Q: The target is Rho GTPase-activating protein gacHH from Dictyostelium discoideum.

Target sequence: SNKESLPFRRDVIEKVINHLRENSLDTEGIFRLSGNMESVRGIVKSFAHGEPNLSFEVHNISNALKHYLRSLDPPLIPYEFFLMLLDARKNEDAETIRNIFWKIPSDNRVVLTLLVDLMVKISENSNVNKMNSKNLSIVFGPTILKPRTPTLDRMALMTETQLQCGIIQTFIEDFHYIF

Starting antibody Fv, numbered sequentially along each chain: VH: EVQLVESGGDLVQPGGSLRLSCAASGFRFSTTWMHWVRQAPGKGLEWVSFISDSSSAIEYADSVKDRFTISRDNAKKSLYLQMTSLRAEDTAVYYCAKDKVNAFDIWGQGTLVTVSS VL: EIVMTQSPATLSVSPGERATLSCRASQSVKSDLHWYQQKPGQAPRRLIYHASDRATGIPARFSGSGSGTEFTLTISSLQSEDFAIYYCQQWYDMPPTFGGGTKVEIK

Backbone model:
């Protein structure tokens, strides 16, 4: 796929997350169902330019946020935290995960907090929107938590993916402890 | 019309290899999470593997994770299962299945893999 | 891994009567429980998703209920085409798992 690097714009992401918090909690399959790809591409460009265009159906907005976050380099959770978080998850050590979260740069922490809070609200309404913490962890794990150099070993990659998703699931399920 | 068509099932000896294919049509394959599910003769359904739309998340049942590899080609609208080190207990009809928010809403008709010496 | 237990294994029912199938999860799956019908020689077909939502094209005689750990599939007036094996399935947590099935057969 096309992997253009996009600038991190905290103010844009905050506006998009707030819009989704107001408009997506009752939407079936939010972040999982597709939108119109032409619309999504245009919306992502508006995010990158600092002027988010939110006058679209909510699936287009959620898909645009997902694509925008995927295109950040470095990712929302900076590369240096990748191995520390995976090790803490492997040891089922939520206290260490919390300590690592608070070492993340403040702008990234703010955005991550807002994003995970949105995921918590979506998962709390999963009887309506059908998106539980597991679904959201699959969508966002590899999106926001990535290694600097991807492994080529098939078994190592699978283990990393399981841990990446597990970190996001821990963020959602232990939100009030960690954040 | 939404369709999934599996192919590649065959009779193989233990320790052998086989590659299954699943051709998808009638829906946007590239944004759809996909699964393989198998059913041994006279037995129940057993989930085998999952792949997300971008291949960024992949999972396997414990019984197959060292031996099977799931993959997809979104341009060709095709799902694959590469099987190696096959065992008698892998004998089953293999289905590909389309995920719709944790349920499997469309299934193929299946392809039979028989592992026998 | 969440273990799904279906009961009974076999249910003998006369046409026109009510069939009630049970599915129990080893831990809460909330409403993330789905039901499938499989006739001999055919692929499974989705009947009910998210505990109680009927799939498109599924007759109204099929209904699902329950949440948490206990779920029921009800066929209110069994038709000749309903004799099949029924499976429940969860993907509340990885991995997806199925129950062992309930075979509904003519009494």
């Amino acid at each position: 796929s096309n992997k253009e690097s996009l600038p991190f714009r905290r103010d844009v992401i905050e506006k998009v997350i707030n819009h989704l918090r107001e408009n997506s909690l009752d939407t079936e399959g939010i972040f999982r169902l597709s939108g119109n790809m032409e619309s999504v591409r245009g919306i992502v460009k508006s995010f990158a330019h600092g002027e988010p265009n939110l006058s679209f159906e909510v699936h287009n907005i959620s898909n645009a946020l997902k694509h925008y976050l995927r295109s950040l380099d470095p990712p929302l959770i900076p590369y240096e935290f990748f191995l520390m978080l995976l090790d803490a998850r492997k040891n089922e050590d939520a206290e260490t995960i919390r300590n690592i979260f608070w070492k993340i740069p403040s702008d990234n922490r703010v955005v991550l907090t807002l994003l995970v809070d949105l995921m918590v609200k979506i998962s709390e309404n999963s009887n309506v929107n059908k998106m539980n913490s597991k679904n959201l962890s699959i969508v966002f794990g590899p999106t926001i938590l990535k290694p600097r150099t991807p492994t080529l070993d098939r078994m190592a990659l699978m283990t990393e993916t399981q841990l990446q998703c597990g970190i996001i699931q821990t963020f959602i399920e232990d939100f009030h402890y960690i954040f | 019309e939404v369709q999934l068509v599996e192919s590649g099932g065959d009779l193989v000896q233990p320790g052998g290899s086989l590659r299954l294919s699943c051709a998808a049509s009638g829906f946007r394959f590239s944004t759809t999470w996909m699964h393989w599910v198998r059913q041994a003769p006279g037995k129940g359904l057993e989930w085998v593997s999952f792949i997300s739309d971008s291949s960024s998340a992949i999972e396997y049942a414990d019984s197959v994770k060292d031996r099977f590899t799931i993959s997809r080609d979104n341009a060709k609208k095709s799902l694959y299962l590469q099987m190696t080190s096959l065992r008698a207990e892998d004998t089953a009809v293999y289905y590909c299945a389309k995920d719709k928010v944790n349920a499997f809403d469309i299934w193929g008709q299946g392809t039979l893999v028989t592992v026998s010496s | 891994e969440i273990v799904m237990t279906q009961s009974p294994a076999t249910l003998s029912v006369s046409p026109g009567e009510r069939a009630t199938l049970s599915c129990r999860a080893s831990q809460s799956v909330k409403s993330d429980l789905h039901w499938y019908q499989q006739k001999p020689g055919q692929a499974p077909r989705r009947l009910i998703y998210h505990a109680s939502d009927r799939a498109t094209g599924i007759p109204a005689r099929f209904s699902g209920s329950g949440s948490g750990t206990e779920f029921t599939l009800t066929i209110s007036s069994l038709q000749s085409e309903d004799f099949a094996i029924y499976y429940c399935q969860q993907w509340y947590d990885m991995p997806p798992t199925f129950g062992g099935g309930t075979k509904v057969e003519i009494k």

A: All structures here are predicted, and every verdict on binding comes from scoring their interfaces, not from measurement.

Q: What happens with heavy-chain Glu59 to Gln?

A: Glu59 hydrogen-bonds to target Gln162 and packs against it. The variant is far inferior by the score, so the start remains the template. No reliable pose emerges, and since glutamine can also hydrogen-bond, the contacts leave the drop unexplained.

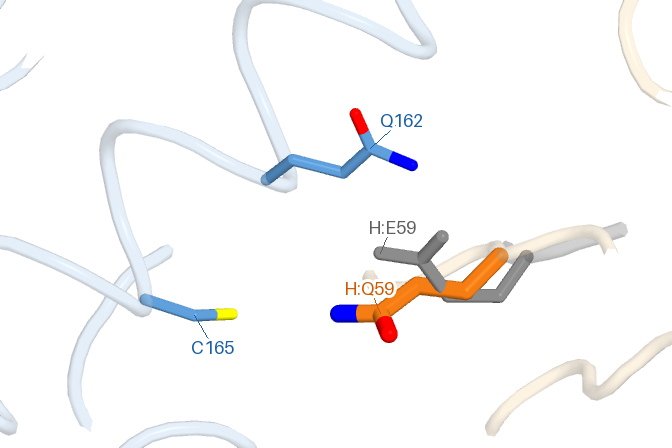
Heavy-chain Glu59 to Gln, with the old side chain gray, the new one orange, and target Gln162 and Cys165 blue. The close-ups each come from a single predicted structure, whose polar contacts are dashed; the description keeps to bonds found in a majority of the models.

Q: How about light-chain His50 to Tyr and Met94 to Phe?

A: His50 rests against target Lys130, while Met94 has no steady partner. By the model, this variant is more likely to bind, and it becomes the template. Tyr50 keeps the packing and adds a hydrogen bond to the Lys130 backbone, and Phe94 meets target Lys134 and Ile138. Either gain could outweigh the lost salt bridge between heavy-chain Asp99 and target Arg32.

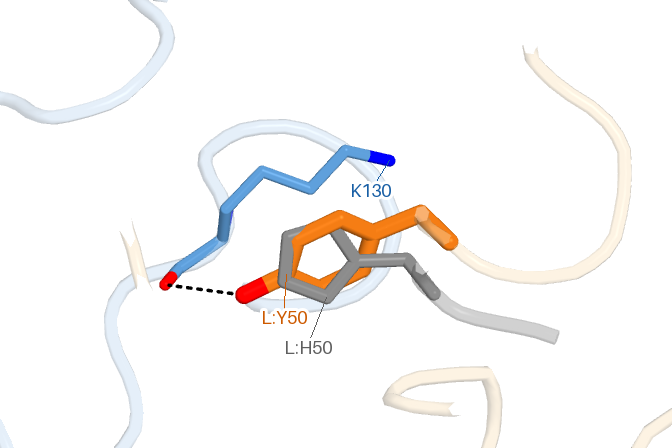
Light-chain His50 to Tyr beside target Lys130.

Q: And heavy-chain Phe50 to Leu with light-chain Phe94 to Met?

A: Both rings lie against target Ile138, and Phe94 also touches target Lys134. The score rates this variant far inferior, and its placement is uncertain. Removing two rings from one hydrophobic patch may be the cause.

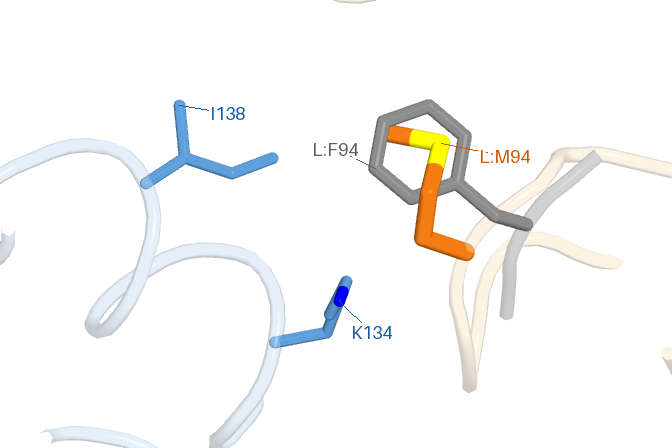
Light-chain Phe94 to Met near target Lys134 and Ile138.

Q: What about light-chain Tyr50 to Pro with Phe94 to Met?

A: Tyr50 holds target Lys130, and Phe94 covers target Lys134 and Ile138. The model finds binding much less likely and settles on no pose. Proline lacks tyrosine's aromatic ring and hydroxyl, and might also distort the loop.

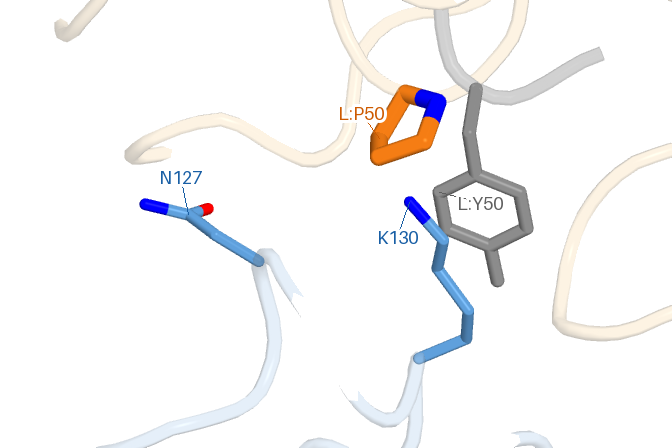
Light-chain Tyr50 to Pro with target Asn127 and Lys130.

Q: Suppose heavy-chain Asp99 to Ser accompanies light-chain Phe94 to Met?

A: Asp99 only grazes target Arg32 here, while Phe94 contacts target Lys134 and Ile138. This variant is far inferior by the score, with no dependable pose. Negative charge near Arg32 may matter even without close contact, though the edits cannot be separated.

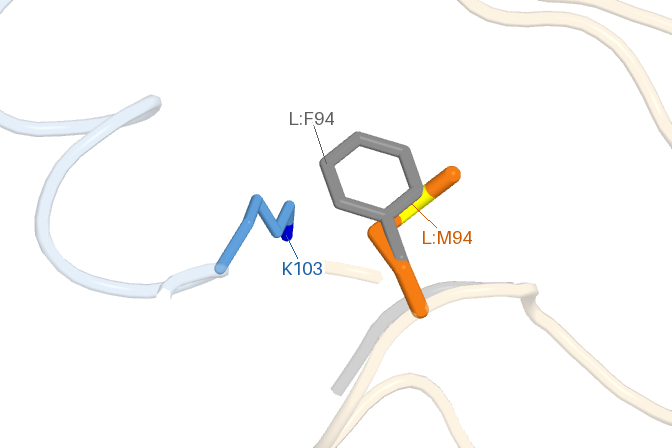
Light-chain Phe94 to Met with target Lys103, the old binder overlaid on the new pose.

Q: And light-chain Tyr50 to Asp with Phe94 to Met?

A: The old rings contact target Lys130, Lys134 and Ile138. Binding is much less likely by the model, so the template stands. The binder cannot be placed with confidence. Because the start docks with Met94, suspicion falls on Asp50, whose charge may be no substitute for a ring along Lys130.

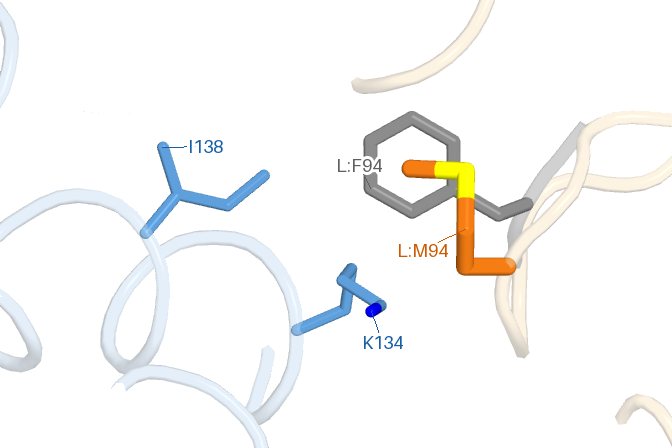
Light-chain Phe94 to Met beside target Lys134 and Ile138.

Q: What does heavy-chain Arg28 to Val do?

A: Arg28, in CDR-H1, hydrogen-bonds to the backbone of target Gly35. The variant is superior by the score and becomes the template. Val28 packs against target Met37, and heavy-chain Asp53 gains salt bridges to target Lys66 and Arg70. Shedding a long, positive side chain plausibly lets the binder settle closer to this basic surface.

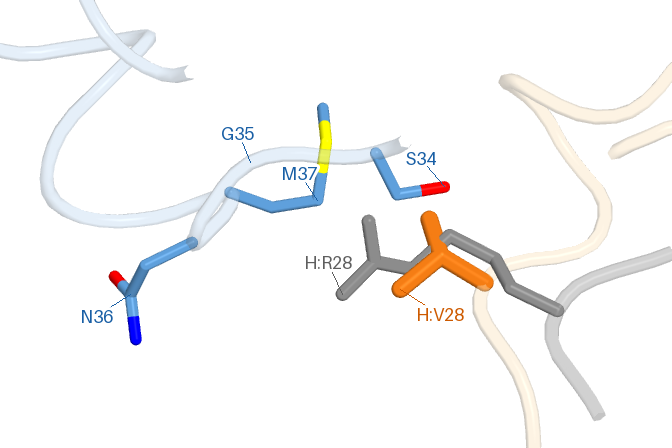
Heavy-chain Arg28 to Val with target Ser34, Gly35, Asn36 and Met37.

Q: How do heavy-chain Trp33 to Phe and light-chain Trp91 to Glu fare?

A: Trp33 spans target Arg32, Ile138 and Val139. Trp91 lies against target Lys134 and Ile138, with its backbone hydrogen-bonded to Lys134. By the score, the pair is far inferior. Phe33 retains only Arg32, and Glu91 trades its contacts for a salt bridge to that arginine. Uncovering the hydrophobic face of the target helix probably costs more than the bridge returns.

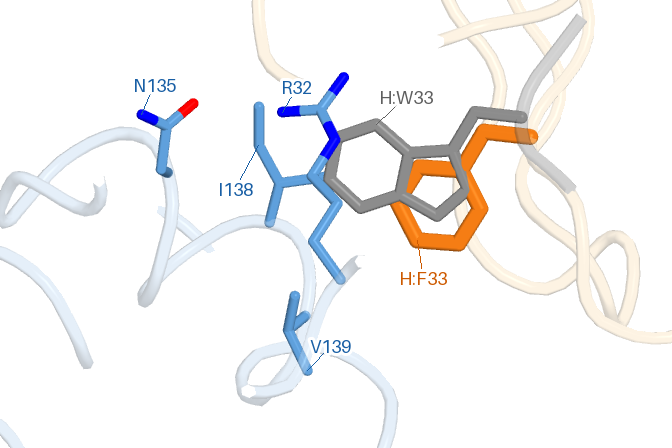
Heavy-chain Trp33 to Phe with target Arg32, Asn135, Ile138 and Val139.

Q: What of heavy-chain Ala57 to Thr with light-chain Trp91 to Asp?

A: Ala57 skims target Ile138, Pro142 and Thr161, and Trp91 covers target Lys134 and Ile138. The model rates the variant less likely to bind. Thr57 packs against Ile138 and Thr161, while Asp91 forms a salt bridge with Lys134 but leaves Ile138. Losing the large ring seems the likelier cost.

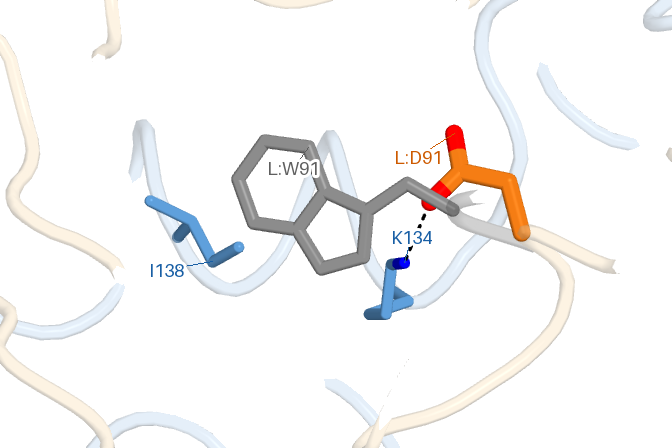
Light-chain Trp91 to Asp near target Lys134 and Ile138.

Q: And heavy-chain Ala57 to Val with light-chain Lys30 to Arg?

A: Ala57 has only those glancing contacts, and Lys30 has no consistent one. This variant is superior by the score, and both edits enter the template. Val57 nestles among target Ile138, Pro142, Thr161 and Cys165, whereas Arg30 just brushes target Ser126. Filling that largely nonpolar space probably matters more, although neither edit is tested alone.

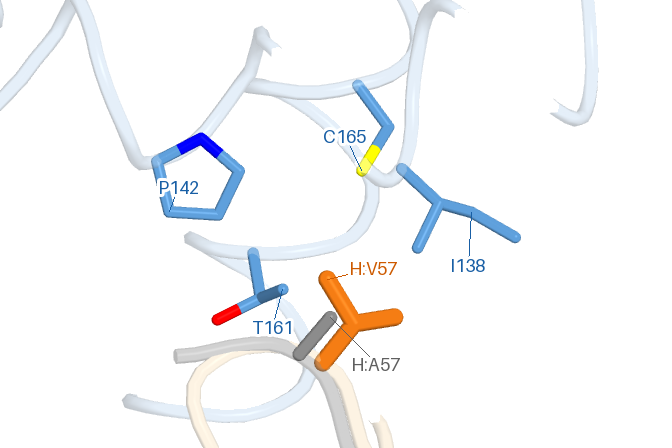
Heavy-chain Ala57 to Val with target Ile138, Pro142, Thr161 and Cys165.

Q: What follows from heavy-chain Val28 to Gln and Glu59 to Leu?

A: In this template Val28 lightly touches target Ser34, and Glu59 hydrogen-bonds to target Gln162. The score is about level, so the template stays. Gln28 hydrogen-bonds to Ser34, and Leu59 scarcely reaches Gln162. Elsewhere, new light-chain hydrogen bonds may offset lost salt bridges to target Arg32 and Lys130.

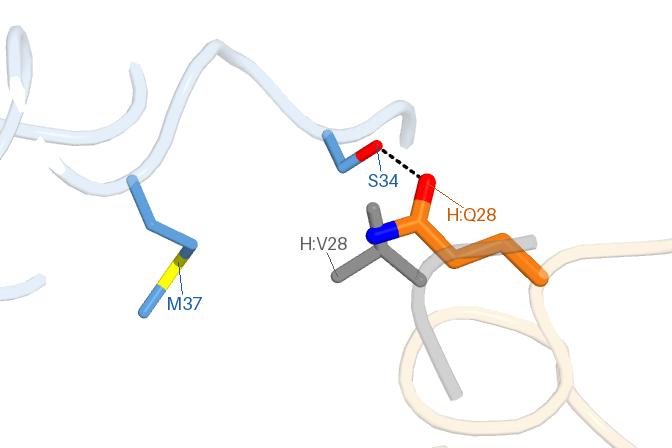
Heavy-chain Val28 to Gln beside target Ser34 and Met37.

Q: How about heavy-chain Thr32 to Trp?

A: Thr32 makes marginal contact with target Arg32. Binding is about equally likely by the model, and the edit is not kept. Trp32 reaches target Leu33, but packing elsewhere on target Lys134, Asn135 and Gln162 is lost, perhaps cancelling the gain.

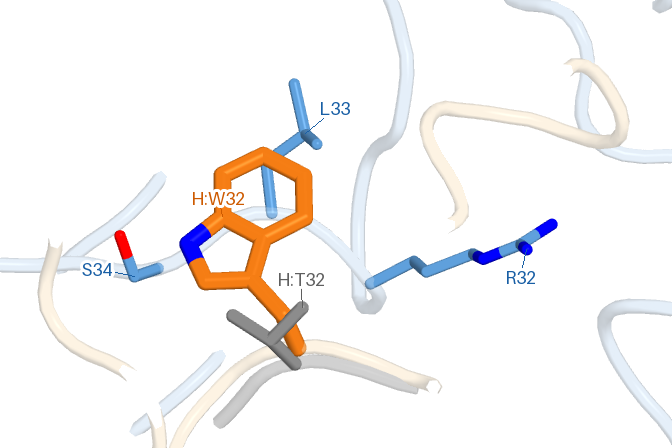
Heavy-chain Thr32 to Trp with target Arg32, Leu33 and Ser34.

Q: And heavy-chain Glu59 to Phe with Asn102 to Glu?

A: Glu59 hydrogen-bonds to target Gln162, and Asn102, in CDR-H3, to target Lys134 and Asn135. The result is far inferior by the score. Yet Phe59 packs broadly around Gln162, and Glu102 forms a salt bridge to Lys134. Light-chain Trp91 and Phe94 each lose a contact with Lys134, hinting that the larger side chains displace neighbours, but the contacts explain the drop poorly.

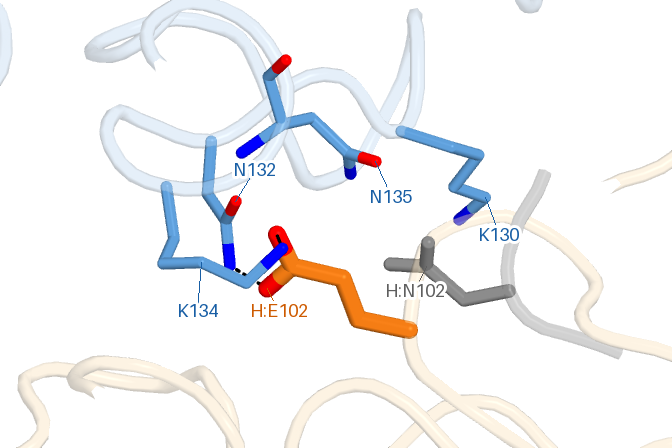
Heavy-chain Asn102 to Glu with target Lys130, Asn132, Lys134 and Asn135.

Q: What about heavy-chain Ser54 to Asp and Asn102 to Asp?

A: Ser54 hardly reaches target Arg70, and Asn102 bonds to target Lys134 and Asn135. The model makes this variant more likely to bind, so it becomes the template. Asp54 forms a salt bridge with Arg70, Asp102 bridges target Arg32 and Lys134, and heavy-chain Asp53 pairs with target Lys66. Short acidic side chains appear to suit these basic patches, though each edit's share is unknown.

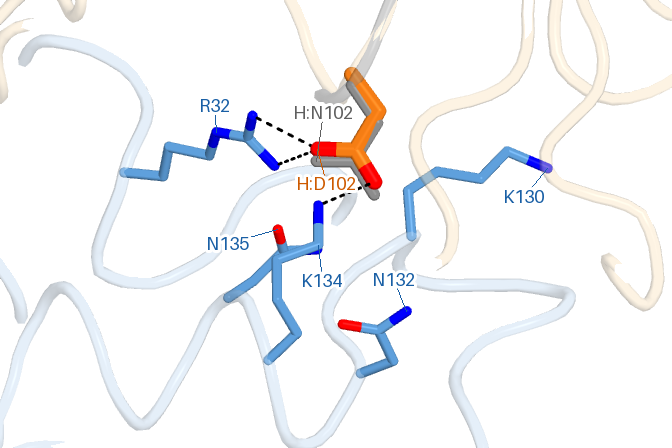
Heavy-chain Asn102 to Asp near target Arg32, Lys134 and Asn135.

Q: And heavy-chain Trp33 to Gly with light-chain Ser31 to Pro?

A: Trp33 lies across target Arg32, Asn135, Ile138 and Val139, while Ser31 grazes target Asn127. The variant is far inferior by the score and has no trustworthy pose. Glycine presumably leaves a central cavity, and proline may strain CDR-L1.

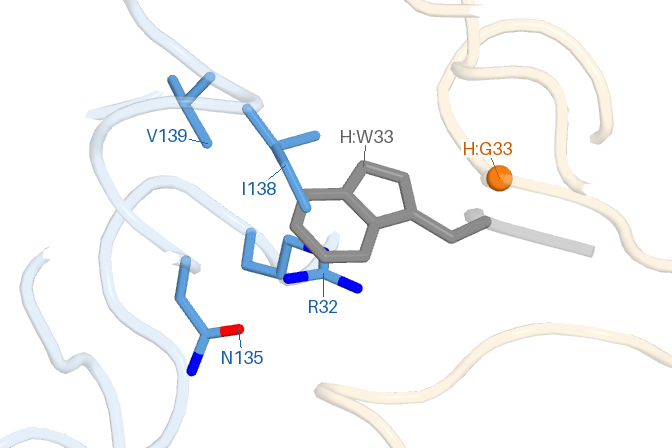
Heavy-chain Trp33 to Gly with target Arg32, Asn135, Ile138 and Val139.

Q: Which design ranks highest overall?

A: The template carrying heavy-chain Val28, Asp54, Val57 and Asp102 with light-chain Arg30, Tyr50 and Phe94. It is far superior to the start by the score, and its interface is confidently predicted.

Its sequence: VH: EVQLVESGGDLVQPGGSLRLSCAASGFVFSTTWMHWVRQAPGKGLEWVSFISDDSSVIEYADSVKDRFTISRDNAKKSLYLQMTSLRAEDTAVYYCAKDKVDAFDIWGQGTLVTVSS VL: EIVMTQSPATLSVSPGERATLSCRASQSVRSDLHWYQQKPGQAPRRLIYYASDRATGIPARFSGSGSGTEFTLTISSLQSEDFAIYYCQQWYDFPPTFGGGTKVEIK

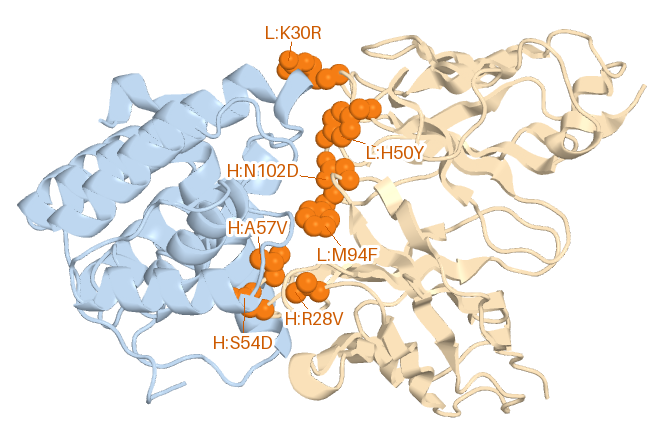
The whole final complex, with the target pale blue, the binder pale orange and side chains that differ from the start as orange spheres.

Q: What does this target want from a binder?

A: The predictions favor hydrophobic cover around target Ile138, from aromatic heavy-chain Trp33 and Phe50, light-chain Trp91 and Phe94, and compact heavy-chain Val57. Around that core they favor short acids: heavy-chain Asp53 and Asp54 facing the target's Lys66 and Arg70 patch, and heavy-chain Asp99 and Asp102 facing its Arg32 and Lys134 patch. Target Lys130 suits light-chain Tyr50 and Asp53, and heavy-chain position 28 does better uncharged.

They disfavor variants that shrink the core rings or exchange them for acids, even when a salt bridge results. Heavy-chain Glu59 is safest kept: leucine is tolerated in one pairing, but glutamine alone fares badly, as does phenylalanine alongside heavy-chain Glu102.